The surface covered by the binder was a stretch of β-strands and neighbouring loops on a bacterial ammonia monooxygenase, or possibly one domain of it, with exposed tryptophans among small polar and aliphatic side chains. The binder was a nanobody, numbered here sequentially along its chain. All structures and effects on binding came from computation, not measurement.

Target sequence: MQENNESPSVIEDGAWLSFACPHCHVWVTVHRPEVNCGIFRHGVFRETGQPVPPHASQPDCEQWHATDQIWGCGKPFRLSRGAGGVDDGFRVDICDYI

Starting nanobody: QVQLVESGGGLVQAGGSLRLSCAASGFPFSLNQMYWYRQAPGKEREWVAAINDDGSSTEYADSVKGRFTISRDNAKNTVYLQMNSLKPEDTAVYYCYVILSRGYWGQGTQVTVSA

Modelled complex:
């Protein structure tokens, strides 16, 4: 289990947002204008390079991960603005499979 | 704005070697895993190799293990694929790839291995 002692929040570099996956701590980078609802599945299919759909079911994600079909852990997270809005930057949180 | 530009492809005899390069720009290169894929005529694109952000971890498809080596130079925003002991079945367009909020592909570079 990863610790959280020096855990960074979301790093902004121009329009790019970078952060550690809250489940497996592998770095993830997204383009801010392309963030819609902010829901993600951590992964990309190894054979095709296509991203796991943001609302893919839990059983599918678990199977893809367990059978080594994806890069990433397959688990869901949400990227959202901090409580103070635009000026507080972004945060990443574990979320349900929604 | 994300750009991935592959180079180094060409025609080579079986048993030969080639080194591919992928120049990357428009995103935080040193924070992201990089991938090589390839697509042979009439086939689906297939994964070839992957390298993590600092180059300390690499992974390869079984068909290329021991013959291909992926590497990166974060100071030059470039990822490489060294291809040795080439076989005719390695003939394909080779693509550099990165996953950000979505996947981004380069335009590809043709590798042709003659018998």
């Amino acid at each position: 289990m990863q610790e959280n002692n020096e855990s960074p929040s979301v790093i902004e570099d121009g329009a790019w947002l970078s952060f550690a996956c809250p489940h497996c701590h592998v770095w993830v980078t997204v383009h801010r204008p392309e963030v819609n609802c902010g829901i993600f599945r951590h992964g990309v299919f190894r054979e095709t390079g296509q991203p796991v759909p943001p609302h893919a079911s839990q059983p599918d994600c678990e199977q893809w991960h367990a059978t080594d079909q994806i890069w990433g852990c397959g688990k869901p997270f949400r990227l959202s603005r901090g409580a103070g809005g635009v000026d507080d930057g972004f945060r990443v949180d574990i979320c349900d499979y929604i | 704005q994300v750009q991935l530009v592959e180079s180094g492809g060409g025609l080579v005899q079986a048993g030969g070697s080639l080194r591919l390069s992928c120049a990357a720009s428009g995103f935080p290169f040193s924070l992201n895993q990089m991938y090589w894929y390839r697509q042979a005529p009439g086939k689906e694109r297939e994964w070839v190799a992957a390298i993590n952000d600092d180059g300390s971890s690499t992974e390869y498809a079984d068909s290329v293990k021991g013959r291909f080596t992926i590497s990166r130079d974060n100071a030059k925003n470039t990822v490489y694929l060294q291809m040795n002991s080439l076989k005719p079945e390695d003939t394909a367009v080779y693509y550099c790839y990165v996953i950000l909020s979505r996947g981004y592909w380069g335009q590809g570079t043709q590798v042709t291995v003659s018998a």

At the outset, the binder's V2, F27, P28 and L100 gathered around the target's W16, while its Y35, W47, A50 and E59 lay against the target's W71. Between these patches, CDR1 and CDR3 met the strand carrying the target's T29.

The first variant, D53N in CDR2, was predicted to bind more tightly than the starting design. Both side chains only grazed the target's W27, so the contacts did not explain the gain, although a neutral amide may be easier than a carboxylate to place beside an aromatic ring. N53 was carried forward.

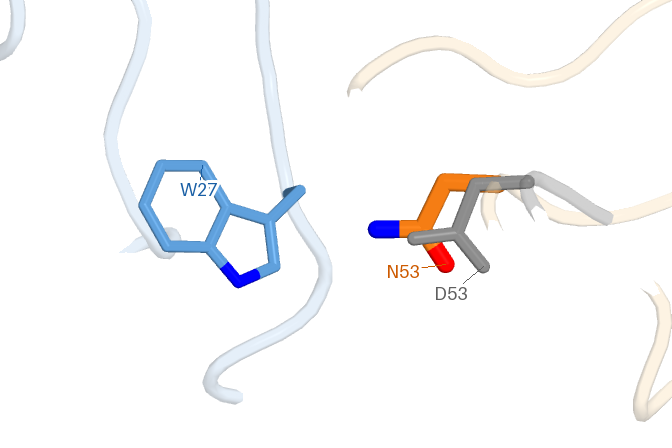
D53N beside the target's W27, with the old side chain in gray, the new one in orange and target residues in blue. Dashes in these pictures mark polar contacts in a single prediction; the description keeps to bonds found in a majority of the models.

The CDR3 mutations L100I and S101Y were together expected to leave the binder less able to bind. Isoleucine rested on the target's W16 and T29, as leucine had. Tyrosine kept the serine's contact with the target's V30, reached F40 and formed a main-chain hydrogen bond with T29, but gave up the packing and hydrogen bond to H31. Either mutation could have been responsible, and neither was kept.

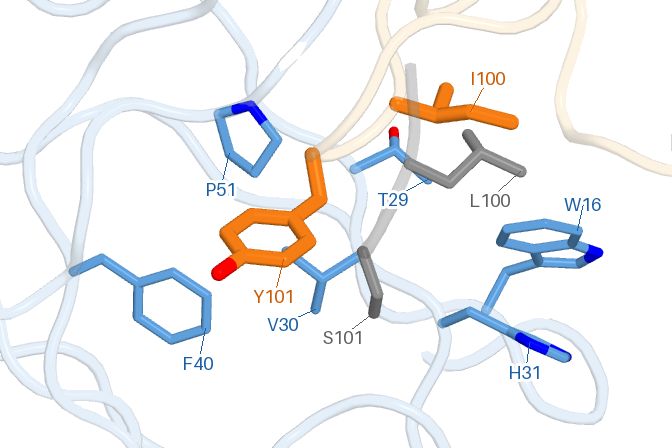
L100I and S101Y with the target's W16, T29, V30, H31, F40 and P51.

Introduced together, Q33W in CDR1 and S101G in CDR3 were a large improvement for predicted binding. Glutamine had scarcely reached the target's V26, whereas tryptophan packed against it, plausibly burying more nonpolar surface. Glycine surrendered the serine's contacts with the target's V30 and H31 and bonded backbone to backbone with T29. This variant became the best design so far.

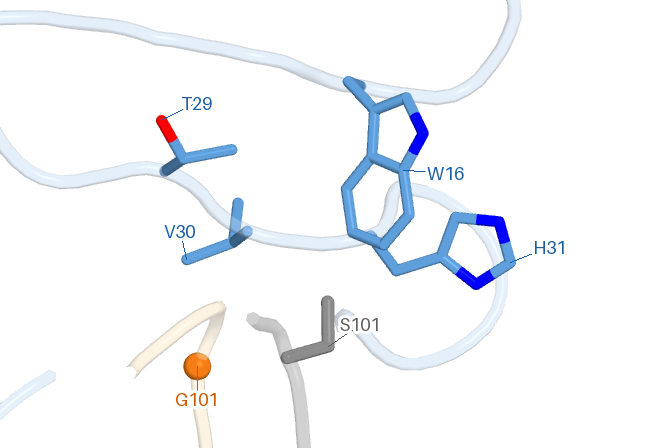
S101G with the target's W16, T29, V30 and H31.

Combining N53D with I99A in CDR3 likely disfavored complex formation, and strongly so. Position 53 still only brushed the target's W27. Isoleucine had spanned the target's V44 and W71, but alanine reached V44 alone. The binder's Y104 gained contact with W16, while its R102 lost a salt bridge to the target's E34. Both the restored charge and the reduced hydrophobic packing may have contributed, and the pair was discarded.

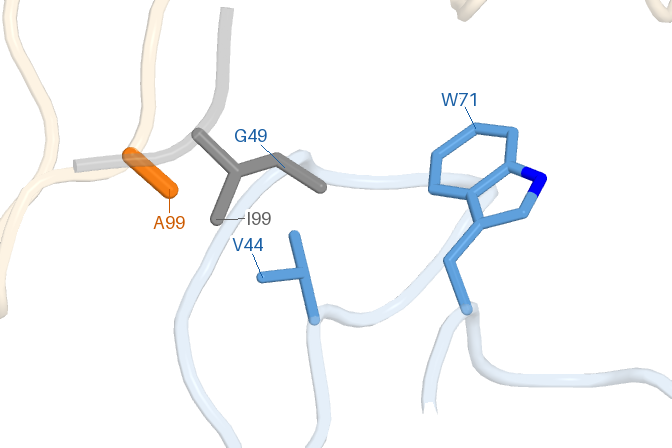
I99A with the target's V44, G49 and W71.

In simulations, the variant carrying P28W in CDR1 and I99Q bound far less favorably than the best design so far. Proline had lain against the target's W16 and T29, and isoleucine against V44 and W71. No reliable complex emerged, so crowding by the tryptophan and a polar amide in a nonpolar site remained only possible explanations.

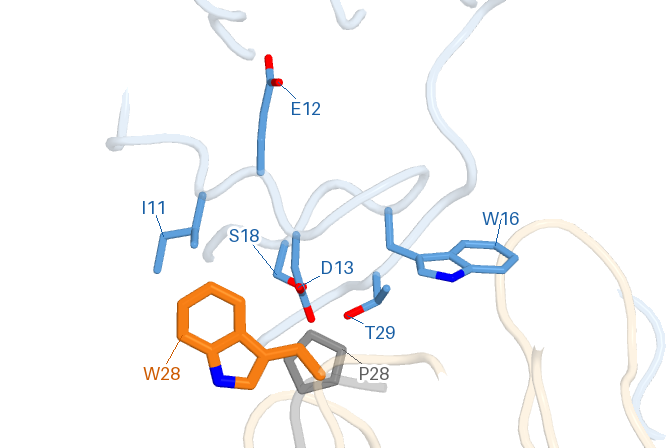
P28W with the target's I11, E12, D13, W16, S18 and T29.

With N53F and I99Q, the modelled binder ended up binding much worse, again without a dependable pose. Asparagine had been at the margin of the target's W27, and what phenylalanine did there could not be seen. The recurrence of I99Q suggested that the target's V44 and W71 needed a hydrophobic partner, though this mutation was never tested alone.

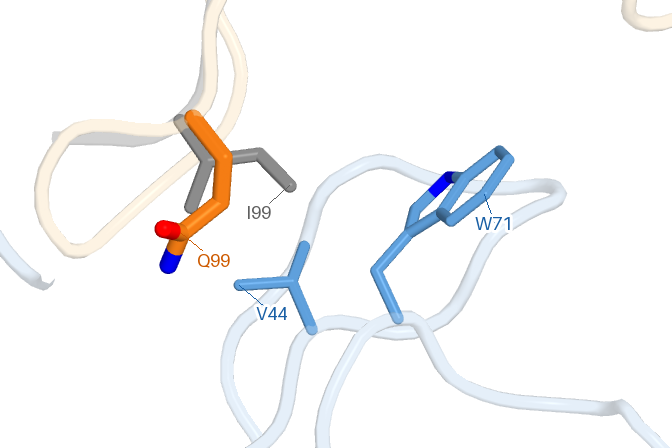
I99Q with the target's V44 and W71.

The reversion G101S was predicted to bind far more weakly than the best design so far. Serine preserved the main-chain bond to the target's T29, and even added packing on V30 and a hydrogen bond to E34, so the contacts did not account for the loss. Glycine may have let CDR3 settle against the strand with less strain. It stayed, and this comparison showed that it mattered in its own right alongside W33.

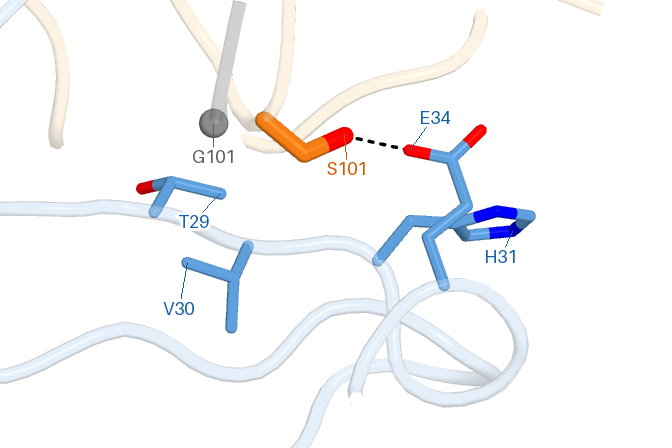
G101S with the target's T29, V30, H31 and E34.

P28I together with G103P in CDR3 was expected to leave the binder about as able to bind as before. Residue 28 moved from the target's W16 and T29 to D13, packing there and making a hydrogen bond through its backbone. Proline, which lacks an amide hydrogen, replaced the glycine's main-chain bond to the target's G49 with simple packing. The binder's L31 gained contact with the target's S18 and W27, and its L100 a backbone bond to W16. However, the bond from the binder's G26 to W16, the contact of I99 with W71 and the R102 salt bridge disappeared. Gains and losses apparently cancelled, and the variant was not adopted.

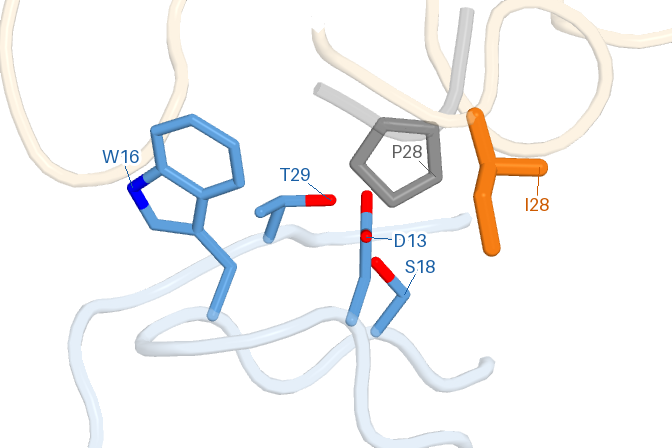
P28I with the target's D13, W16, S18 and T29.

Paired with L31V, also in CDR1, P28I was an improvement for computed binding. Isoleucine again left the proline's site for the target's D13, where its backbone could donate a hydrogen bond as proline's could not. Leucine had only skimmed the target's I11, S18 and W27, whereas the shorter valine packed on S18 and W27. The binder's L100 took over from G26 in bonding to the target's W16, and the R102 salt bridge was lost. CDR1 seemed to have found a closer fit, though the credit could not be divided, and both mutations were carried forward.

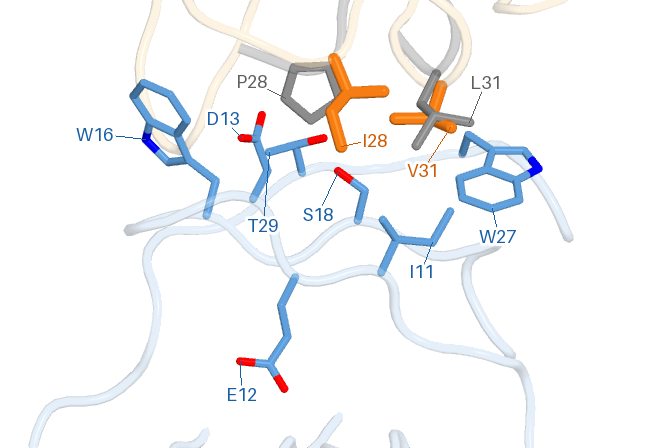
P28I and L31V with the target's I11, E12, D13, W16, S18, W27 and T29.

The CDR1 pair W33Y and Y35P likely put complex formation at a severe disadvantage. The original rings had covered the target's V26 and W71, respectively, and the variant could not be placed with confidence. Proline may have distorted the binder's strand while removing an aromatic contact, but the smaller ring at position 33 could also have played a part.

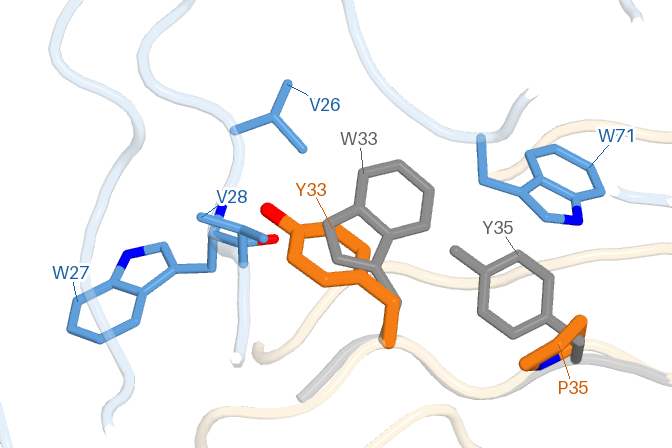
W33Y and Y35P laid onto the earlier design's pose, with the target's V26, W27, V28 and W71.

In simulations, N53D alone bound far less favorably than the best design so far. By this stage the asparagine packed on the target's W27, and aspartate gave no trustworthy pose. Since the two are nearly the same shape, the result pointed to a cost of desolvating negative charge at this site, in agreement with the earlier benefit of D53N.

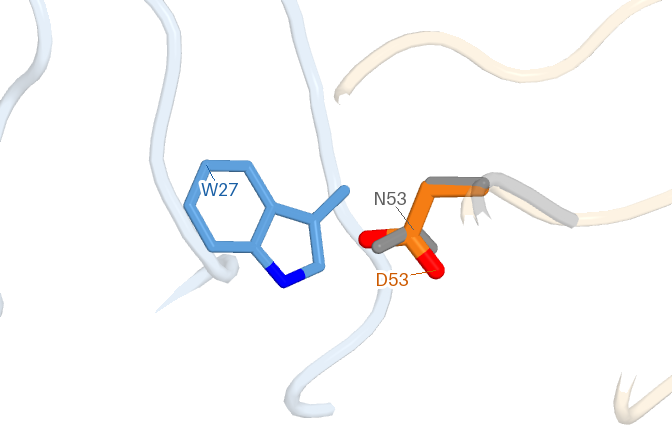
N53D laid onto the earlier design's pose, with the target's W27.

As for Y35V, the binder was predicted to end up binding worse. Valine still touched the target's W71, but offered less surface than tyrosine. The binder's Y37 exchanged its hydrogen bond to W71 for one to the backbone of the target's G49, which lost its bond to the binder's G103. New contacts from the binder's W33 to the target's W27 backbone, and from its W47 to the target's R46, apparently did not compensate.

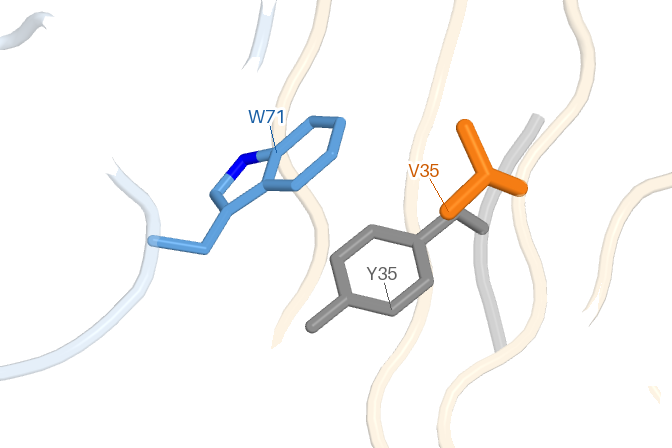
Y35V against the target's W71.

The Y35H variant was also computed to bind more weakly than the best design so far. Histidine maintained contact with the target's W71, and the binder's W105 gained packing on the target's T48 and G49. Further away, the binder's F27 lost the target's W16, I28 its bond to D13, and V31 its contact with S18. As with valine, a smaller side chain seemed to shift the binder's seating, so Y35 was retained.

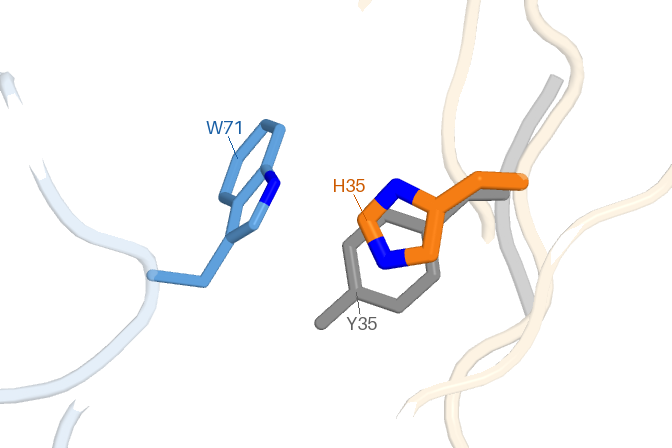
Y35H against the target's W71.

N32I in CDR1 was expected to leave the binder much less able to bind. Asparagine had hydrogen-bonded to the target's T29, which an isoleucine side chain cannot do. The absence of a credible pose left the cause uncertain, but this position probably needed a polar partner for the threonine.

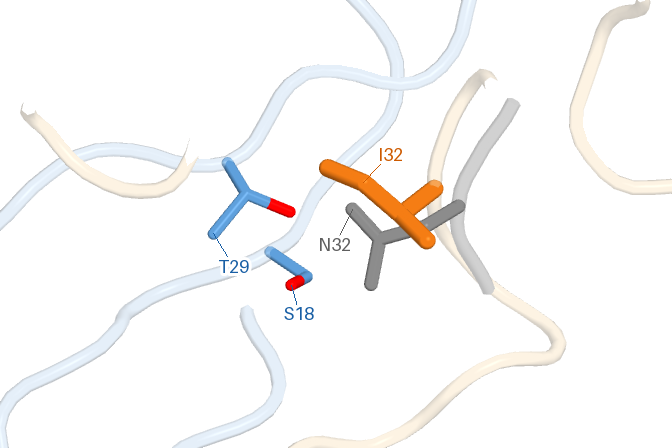
N32I with the target's S18 and T29.

Introduced together, V31S and R102I in CDR3 were a major setback for predicted binding, and yielded no convincing complex. Valine had packed on the target's S18 and W27, while arginine had only brushed G49, Q50 and P51. Loss of the valine's nonpolar contact was a plausible cause, but an effect of the arginine on CDR3 could not be excluded.

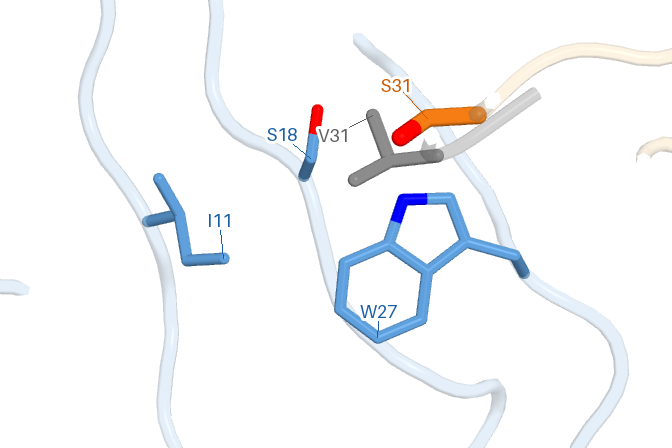
V31S with the target's I11, S18 and W27.

G101Q likely disfavored complex formation by a wide margin. Glycine had bonded through its main chain to the target's T29, and with glutamine the binding mode could not be resolved. Together with the serine result, this suggested that a side chain here hindered the loop's approach or conformation.

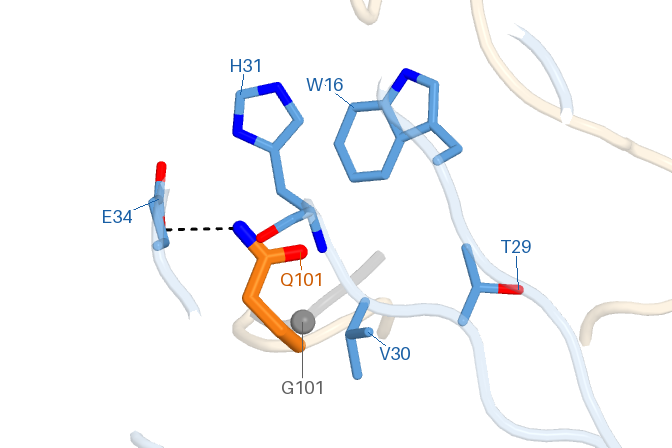
G101Q with the target's W16, T29, V30, H31 and E34.

In simulations, F27L in CDR1 bound far less favorably than the best design so far. Phenylalanine had packed on the target's W16, and leucine produced no well-defined complex. Hydrophobicity alone seemed insufficient, perhaps because the flat ring both matched the tryptophan and supported the shape of CDR1.

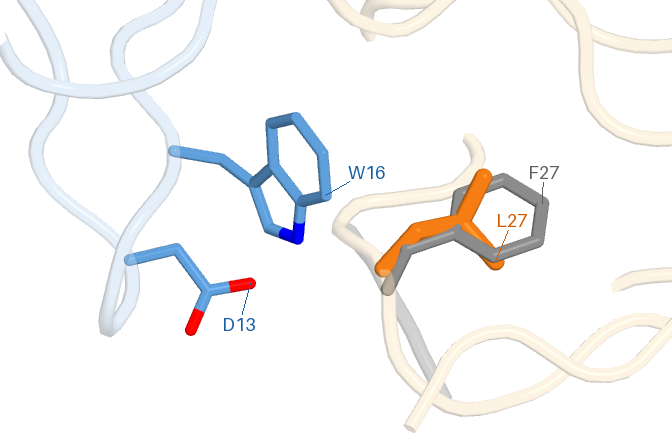
F27L with the target's D13 and W16.

The best design overall therefore carried P28I, L31V, Q33W, D53N and S101G. It was predicted to bind far better than the starting nanobody, with a confidently modelled interface.

Final nanobody: QVQLVESGGGLVQAGGSLRLSCAASGFIFSVNWMYWYRQAPGKEREWVAAINNDGSSTEYADSVKGRFTISRDNAKNTVYLQMNSLKPEDTAVYYCYVILGRGYWGQGTQVTVSA

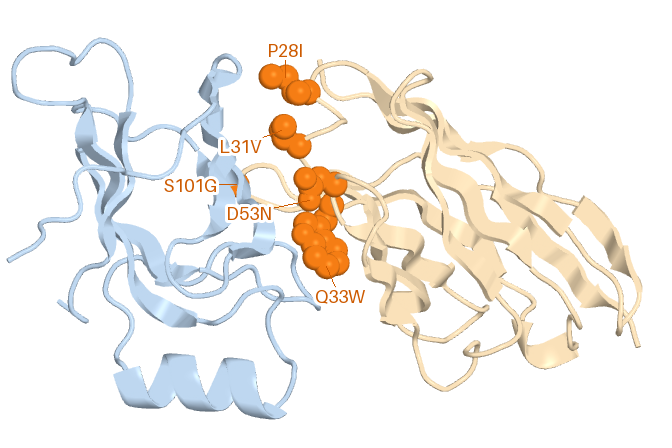
The final complex, with the target in pale blue, the binder in pale orange and side chains that differ from the start as orange spheres.

For this target, the predictions favored a binder that covered the exposed tryptophans: F27, with V2 and L100, on the target's W16; Y35, with W47 and the hydrophobic I99, on its W71; and a compact V31 and neutral N53 on its W27. The binder's W33 on the target's V26 and I28 at its D13 belonged to the favored design, although each was introduced with another mutation. The target's T29 was best served by a polar side chain at binder position 32 and the bare backbone of glycine at 101, whereas the salt bridge to its E34 appeared dispensable. The predictions argued against negative charge at binder position 53, side chains at 101, leucine at 27, isoleucine at 32, smaller residues at 35 and, less certainly, small or polar residues at 99.